# Mutations in a Helical Minibinder Against a Bacterial Metallophosphoesterase

The target is a bacterial metallophosphoesterase, or one domain of it; enzymes of this family use metal ions to cut phosphate esters. The site poses a problem of charge and shape together. Four target arginines (R45, R91, R154, R171) call for acidic partners, while A92, F93, Y169 and Y209 offer nonpolar and aromatic surface that calls for close packing. A binder has to serve both demands with the same few helical turns.

Target sequence: MYAIGDIHGHADLLRRMLAMIDAEEARRPPATWTVELFLGDVIDRGPDSRGVVDMLLAPPGGGRHRVCLRGNHEDCLLRFLEEPSVLANWRAFGGLETLASYGLSHRPLSTLDDFDAARIEFLSKLPPAHKTFFEHTWMFYEQGGFFFAHAGVRPGIPLNEQTAEDLMYIRGPFISYHGDFGKRIVHGHTPAAAVEILPNRINVDTGAYATGRLSCVVIEGDRVDVLSVDRTALRERA

The starting binder has 82 residues and meets the site with two helices. On helix 2, D53 forms a salt bridge with target R91, while A52, I55 and M56 pack nearby. On helix 3, E68, D76 and E80 form salt bridges with target R45, R171 and R154, and Y71, Y72 and Y79 supply aromatic contacts.

Starting binder sequence: MREENGRYVFEIGGREISAKVEEGFVDIDEAERTARELVAEGEYKIAMRFVADLIMAVPDADQKLKLERIYYEAQDAKYEAQ

This is the structural model for those sequences.
């Protein structure tokens, strides 16, 4: 199983990561079932959100099963399709970069009428396959002793009773909890300087949009390994 | 938004809210205090919108990152109050 952290519209980093996964799989015995899981936040901030979604819609290498989780940024996009006022805050968090990647030609947006005009234009330019991609993102995934969610889980709530809102948005209550969740939680959402591998959780979000580092964890049984691509390290012959 | 007397001024939810600015740089400590005061009043949506508007107004990437943390603090407070 491969779990990839927040991509945020960085198609160049995603391409390198997929090639690294293909190379890793070529070094391993063939498996009948391998999951390639994206932890969400594949859009916004970066320059090529549309290109990222195009890549995620293409067949995965090696016949791997692909799962894409819903991050809070995908939630914003989906709500924007129904409600123009969502853009008021979403534009501060890379939403304009996503809209621009779909070819929206516009200027600074400041009024509700501007937001609704952008919404109507976006609906006209959003490919049906991309709309279906966003609508069919998963709230969580489970495999063995691992539970996969974009943000994390609320402590003290059974994993099968977690809310969609917490799965996409939780921060402090989850990050600061040191107890057992029943499974190890694999997540993104709250950036860290490096992949964090803790007894109760694994944080795969290394802040690609700010650091240029995209990370992936490789899970086989109870073994966890890290793959990463770093725009600066590749340039410097790390 | 308008700029008056070294301040960015916003009208949000029927309130006038401002932040000190000097040469395109916002006073982050003041903005944080203002957002925290709104949160303490239960005005989570107003606090979040104020910080989002500041993020859109400042050109400096480091300031945007600091303001994003302030926004997330207000957002977290809203979720925990529910």
């Amino acid at each position: 199983m491969y779990a990839i952290g927040d991509i945020h519209g960085h198609a160049d980093l995603l391409r390198r990561m997929l090639a690294m996964i293909d190379a890793e799989e070529a070094r391993r015995p063939p498996a009948t079932w391998t999951v390639e899981l994206f932890l969400g936040d594949v859009i916004d901030r970066g320059p090529d959100s549309r290109g990222v979604v195009d890549m995620l819609l293409a067949p995965p290498g090696g016949g791997r099963h692909r799962v894409c989780l819903r991050g809070n940024h995908e939630d914003c996009l989906l709500r924007f399709l129904e409600e123009p006022s969502v853009l008021a805050n979403w534009r501060a968090f890379g939403g304009l970069e996503t809209l621009a990647s779909y070819g929206l030609s516009h200027r600074p947006l400041s009024t509700l009428d501007d937001f609704d005009a952008a919404r109507i234009e976006f609906l006209s330019k959003l490919p049906p396959a991309h709309k279906t991609f966003f609508e069919h993102t998963w709230m969580f995934y489970e495999q063995g002793g691992f539970f996969f969610a974009h943000a994390g889980v609320r402590p003290g709530i059974p994993l099968n009773e977690q809310t969609a809102e917490d799965l996409m948005y939780i921060r402090g209550p989850f990050i600061s909890y040191h107890g057992d969740f029943g499974k190890r939680i694999v997540h993104g959402h709250t950036p860290a300087a490096a992949v964090e591998i803790l007894p109760n959780r694994i944080n795969v979000d290394t802040g690609a949009y700010a650091t240029g580092r995209l990370s992936c964890v490789v899970i086989e049984g109870d073994r966890v390994d890290v793959l990463s691509v770093d725009r600066t390290a590749l340039r410097e012959r790390a | 938004m308008r700029e008056e007397n070294g301040r960015y001024v916003f009208e949000i939810g029927g309130r006038e809210i401002s932040a000190k600015v000097e040469e395109g740089f916002v006073d982050i400590d003041e903005a944080e205090r203002t957002a925290r005061e709104l949160v303490a009043e239960g005005e989570y949506k107003i606090a979040m919108r104020f910080v989002a508007d500041l993020i859109m107004a400042v050109p400096d990437a480091d300031q945007k990152l600091k303001l994003e943390r302030i926004y997330y603090e207000a957002q977290d407070a809203k979720y925990e109050a529910q």

Every structure and every outcome below is computed, not measured in a laboratory. Each mutant is compared with the template, meaning the best-ranked design up to that point.

## 1. D76E

The first mutation lengthens an acidic side chain on helix 3. In the template, D76 packs against target R171 and forms a salt bridge with it. The mutant ranks far lower, and the template stays. No dependable placement on the target is predicted for it. Since the charge is unchanged, the extra length of glutamate is the likely problem.

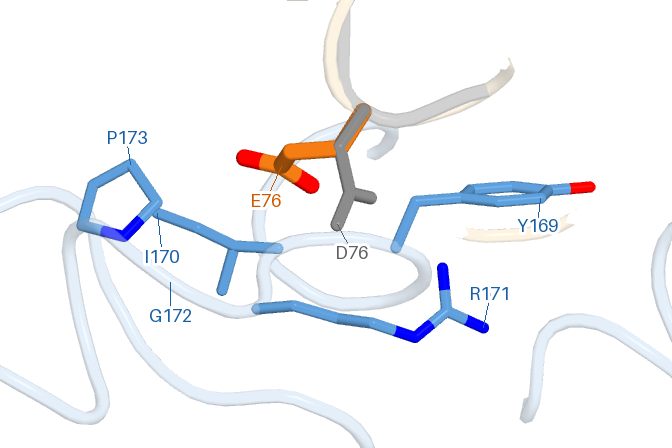
D76E, modelled on the template's pose, with the old side chain in gray, the new one in orange and target residues Y169, I170, R171, G172 and P173 in blue. In every panel, a dashed line is a polar contact in that particular model; the text follows the consensus of the predictions, so the two can differ.

## 2. D76Y

The same position now receives a large aromatic residue in place of the aspartate that pairs with target R171. This mutant also ranks far lower, so the template is kept. Its predicted complex is not trustworthy enough to read contacts from. Tyrosine removes the negative charge and adds bulk, and either change could be responsible.

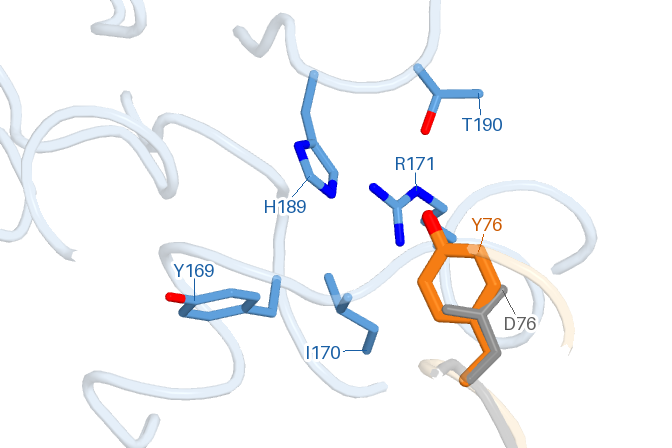
D76Y, modelled on the template's pose, near target residues Y169, I170, R171, H189 and T190.

## 3. D53M/D76E

Here D76E is joined by D53M on helix 2, where D53 forms a salt bridge with target R91. The double mutant ranks far lower than the template, which remains in place. The prediction again fails to settle on a reliable pose. D76E alone gives a similar result, so the effect of D53M cannot be separated out.

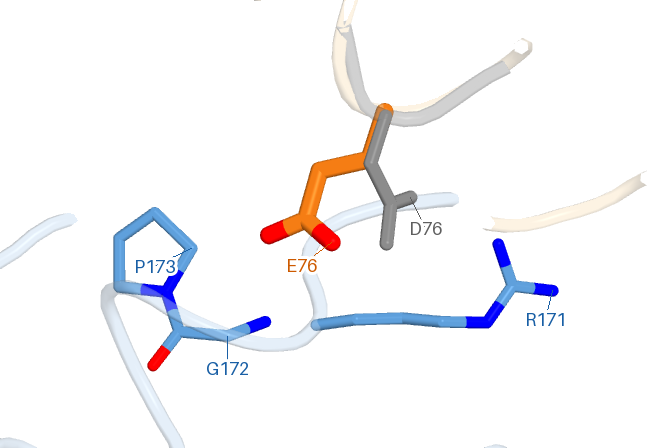
D76E from the double mutant, modelled on the template's pose, near target residues R171, G172 and P173.

## 4. M56W/Y72Q

M56 on helix 2 packs on target R91 and A92. Y72 on helix 3 hydrogen-bonds to target R45 and packs on F93 and R171. With tryptophan at 56 and glutamine at 72, the mutant ranks far lower and is dropped. Its placement is uncertain. One mutation adds bulk and the other removes an aromatic ring, but the pair does not show which matters more.

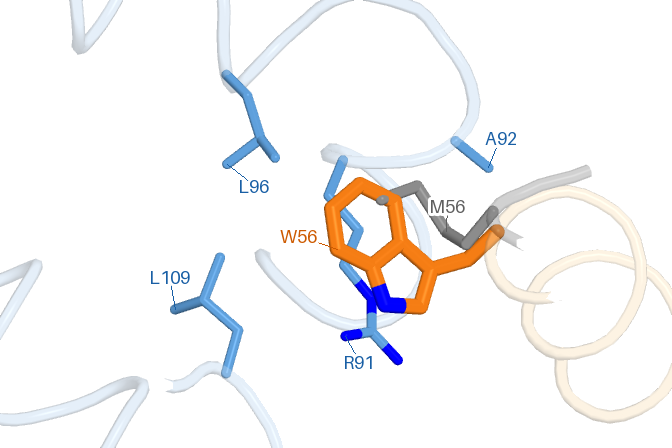
M56W, near target residues R91, A92, L96 and L109.

## 5. A52W

A52 is a small residue on helix 2 that packs on target N89. Tryptophan replaces it with one of the largest side chains available. Far lower is where this mutant ranks, leaving the template unchanged. No confident contacts are predicted. The likely reason is size: a position filled by alanine may have little room for a double ring.

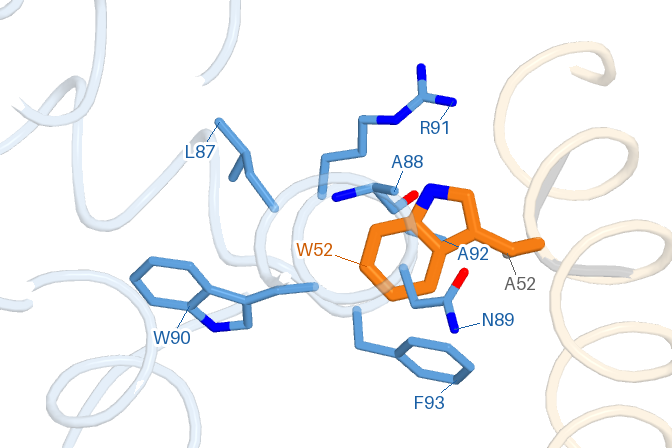
A52W, modelled on the template's pose, near target residues L87, A88, N89, W90, R91, A92 and F93.

## 6. A52V/D76Y

Valine is a more modest enlargement at A52, the neighbor of target N89, and it arrives together with D76Y, which removes the acidic partner of target R171. The mutant ranks far lower, and the template carries on. The model offers no pose to rely on. D76Y fares just as badly by itself, so valine at 52 remains untested on its own.

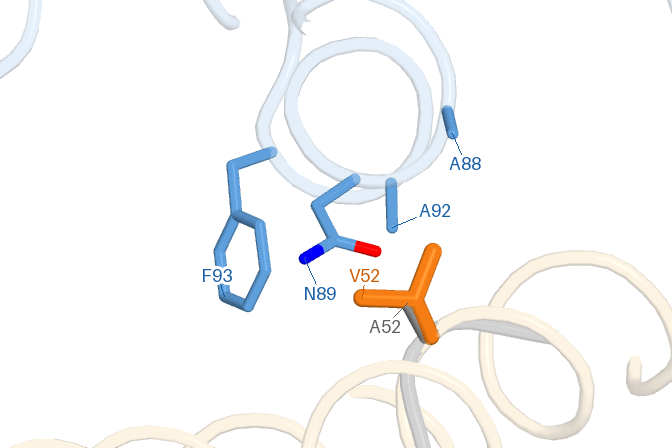
A52V, modelled on the template's pose, near target residues A88, N89, A92 and F93.

## 7. E68S/Q75N

Both mutations shorten polar side chains on helix 3. E68 forms a salt bridge with target R45 and packs on F93; Q75 hydrogen-bonds to target R171. The result ranks far below the template and is not carried forward. How it would sit on the target is unclear. Serine gives up the negative charge facing R45, a plausible cause, though the share of Q75N is unknown.

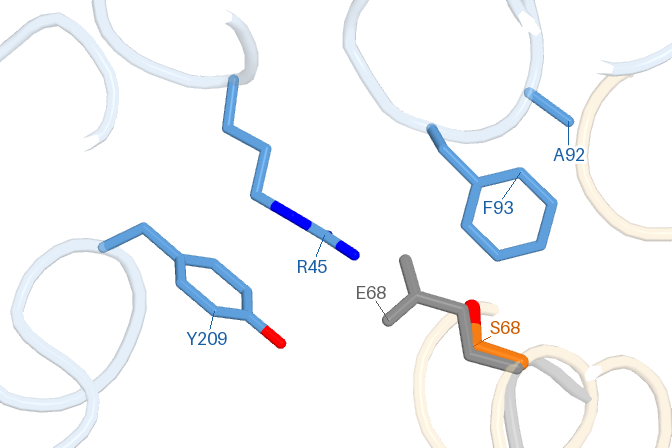
E68S, modelled on the template's pose, near target residues R45, A92, F93 and Y209.

## 8. I55W/Y71F

I55 packs on target A92 and F93 from helix 2. Y71, on helix 3, packs on target N89 and F93 and hydrogen-bonds to N89. Tryptophan enlarges the first, while phenylalanine strips the hydroxyl from the second. Compared with the template, which stays, the mutant ranks far lower. Its predicted pose is unreliable. Excess bulk and a lost polar group are both reasonable suspects, and the pair does not distinguish them.

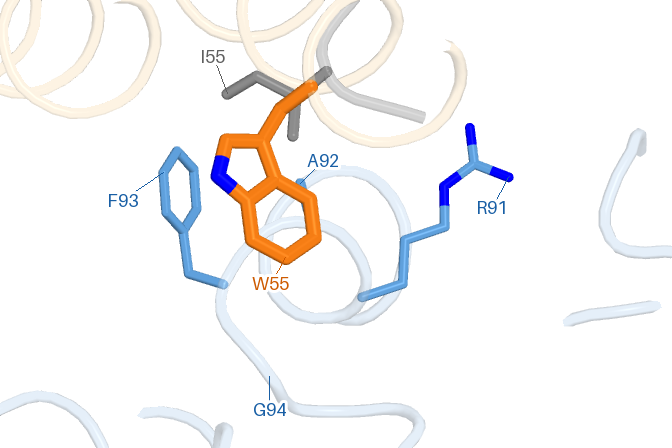
I55W, near target residues R91, A92, F93 and G94.

## 9. D53Q

This mutation tests D53 alone, exchanging the acid that pairs with target R91 for a neutral, slightly longer amide. The mutant ranks far lower and the template is retained. A dependable complex is not predicted. Loss of the negative charge opposite an arginine is the probable reason.

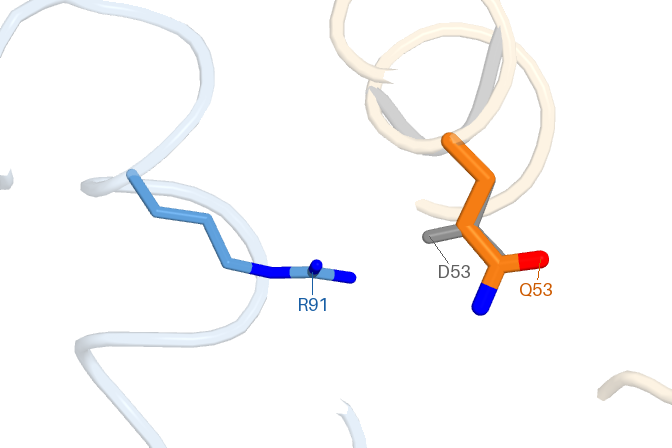
D53Q, modelled on the template's pose, near target residue R91.

## 10. R49L/Y72W

R49 packs on target A88 but places its positive charge close to target R91. Y72 hydrogen-bonds to target R45 and packs on F93 and R171. The leucine and tryptophan mutant ranks level with the template, which is kept. L49 makes only faint contact with target A88 and N89, while W72 packs on R171 and P191. Elsewhere, L65 gains target A210, but A52 loses N89, and Q75 and D76 lose their polar links to R171. Gains and losses may roughly cancel.

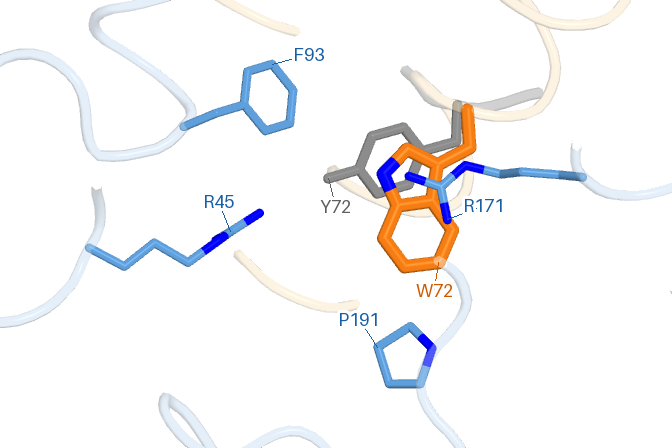
Y72W, near target residues R45, F93, R171 and P191.

## 11. A52N

Asparagine is smaller than tryptophan but still larger than the alanine that packs on target N89, and it is polar. The mutant ranks far lower, so A52 stays in the template. Its pose cannot be trusted. As with A52W, added size is a likely cause, and here polarity may contribute.

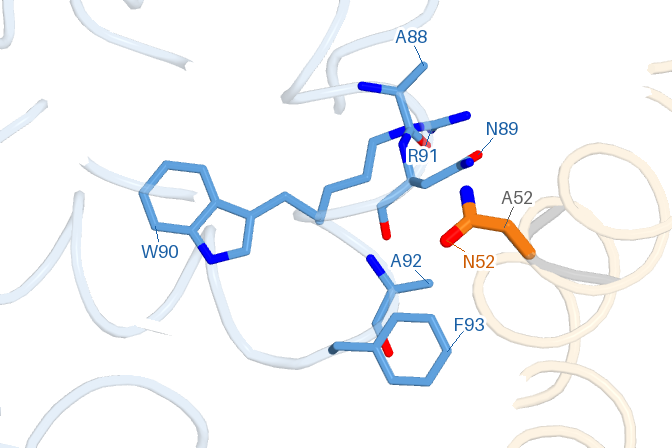
A52N, modelled on the template's pose, near target residues A88, N89, W90, R91, A92 and F93.

## 12. E68L

E68 pairs with target R45 and packs on F93. Leucine can still offer nonpolar surface but carries no charge. The mutant ranks far lower; the template holds. No firm placement emerges. Packing alone probably does not make up for the missing acid beside R45.

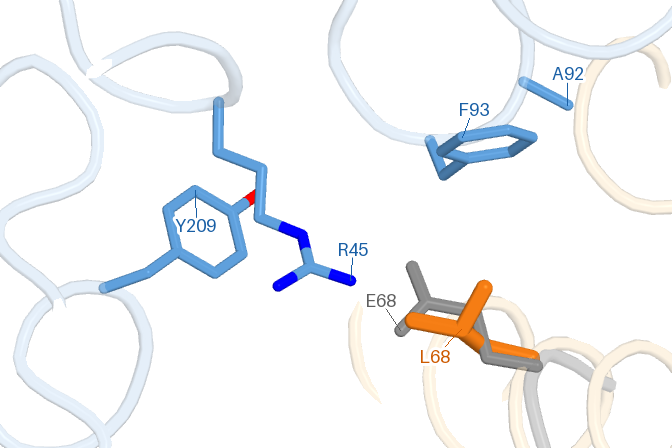
E68L, near target residues R45, A92, F93 and Y209.

## 13. M56L/E80A

M56 packs on target R91 and A92, and E80 forms a salt bridge with target R154. Leucine and alanine replace them. This mutant ranks higher and becomes the new template. L56 keeps both packing contacts, while A80 hardly meets R154. Q75 loses its hydrogen bond to R171, and D76 exchanges its salt bridge with R171 for a hydrogen bond to the backbone of target G172. Leucine evidently suits the nonpolar contact, but the two mutations cannot be credited separately.

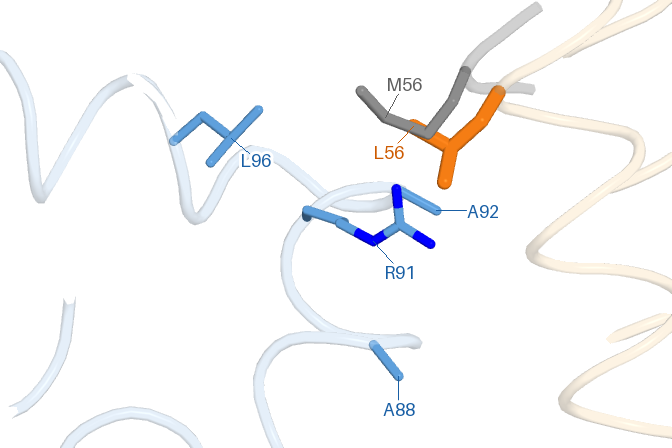
M56L, near target residues A88, R91, A92 and L96.

## 14. A74V

Working from the new template, this mutation enlarges A74, a helix 3 residue with no steady contact to the target. The mutant ranks higher and becomes the template. V74 has no steady target contact either, so the interface does not explain the gain; an effect within the binder itself is possible.

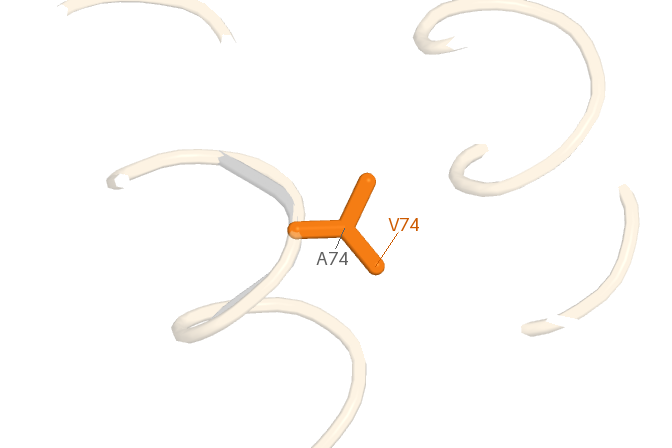
A74V, with no target residue close enough to be drawn.

## 15. R49E/E68Q

R49 packs on target A88 near the like-charged R91, and E68 forms a salt bridge with target R45 while packing on F93. The first mutation reverses a charge and the second neutralizes one. The mutant ranks about the same as the template, which is not replaced. The predicted pose, however, is different: E49 has no steady contact, and Q68 packs on target W138, M139 and F140 and hydrogen-bonds to the backbone of M139 and F140. This outcome therefore says little about either residue in the original arrangement.

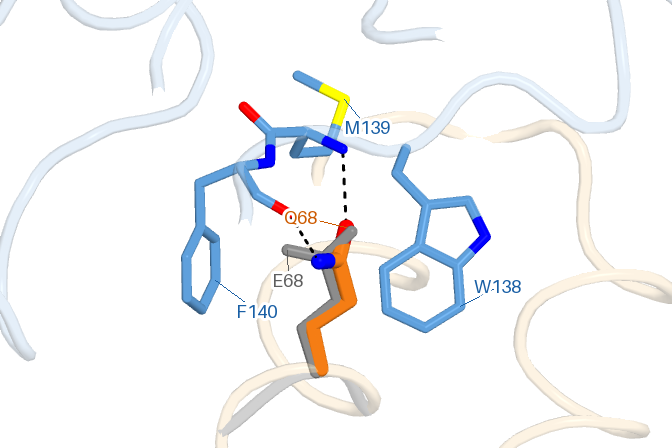
E68Q, with the old binder laid onto the new pose, near target residues W138, M139 and F140.

## 16. Q75E

In the current template, Q75 packs on target Y169. Glutamate keeps nearly the same size but adds a negative charge. The mutant ranks higher and becomes the template. E75 keeps the packing on Y169, and no new contact accounts for the gain. A general benefit from negative charge near an arginine-rich surface is possible.

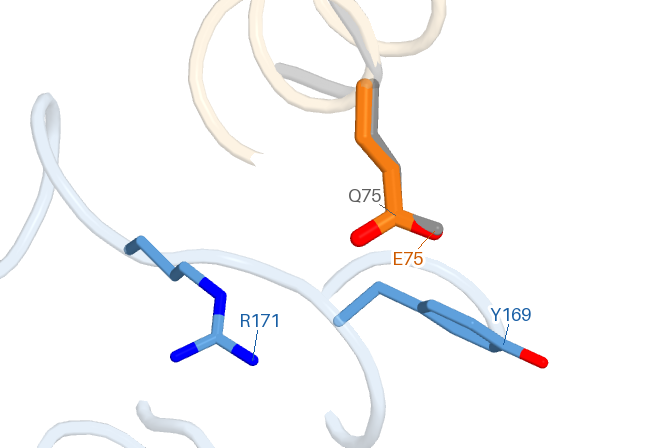
Q75E, near target residues Y169 and R171.

## 17. D76E

The first mutation returns in a changed setting. D76 now hydrogen-bonds to the backbone of target R171 and G172 and packs on R171 and P173. The mutant ranks lower, and the template stands. E76 makes only slight contact with target I170, R171 and P173. Aspartate's shorter side chain seems the better fit, since the charge is the same.

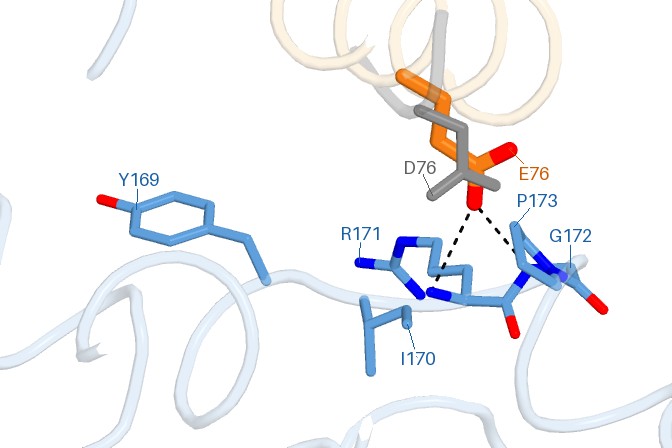
D76E, near target residues Y169, I170, R171, G172 and P173.

## The final design

The best design is the template left by Q75E. It carries M56L, E80A, A74V and Q75E, and it ranks far higher than the starting binder.

Final binder sequence: MREENGRYVFEIGGREISAKVEEGFVDIDEAERTARELVAEGEYKIAMRFVADLILAVPDADQKLKLERIYYEVEDAKYAAQ

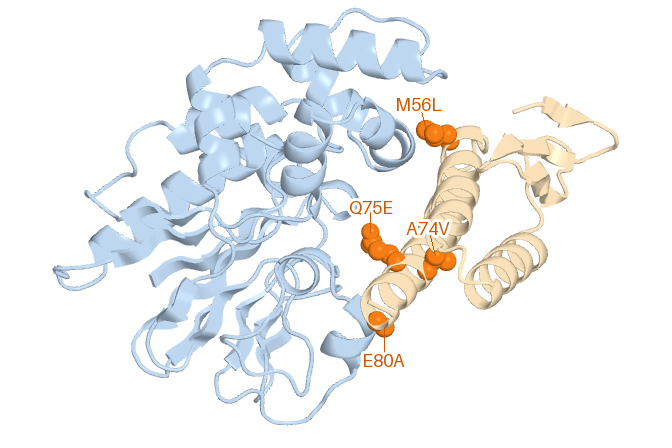
The whole final complex, with the target in pale blue, the binder in pale orange and the side chains that differ from the start as orange spheres.

## What this target wants from a binder

The predictions favor acids placed precisely against the target's arginines. D53, opposite R91, does not tolerate glutamine, and E68, opposite R45, does not tolerate leucine. At 76 both charge and length appear to matter: tyrosine fails, and glutamate ranks below aspartate in both templates where it is tried alone. Not every acid is essential, since E80 gives way to alanine in a higher-ranked mutant, though only alongside M56L.

Between the charges, the site favors compact packing. Position 52 should stay small, as tryptophan and asparagine both fail there. Leucine works at 56, again with the doubt that it came paired with E80A. I55, Y71 and Y72 make central contacts with F93, but their mutations came only in pairs, so keeping them is the cautious choice, not a proven need. R49 may be more open to change, on similarly paired evidence.

Glutamate at 75 and valine at 74 each raise the predicted rank alone, without new target contacts. What to avoid is clearer: oversized side chains at tight positions, and neutral replacements for the acids that face R91 and R45.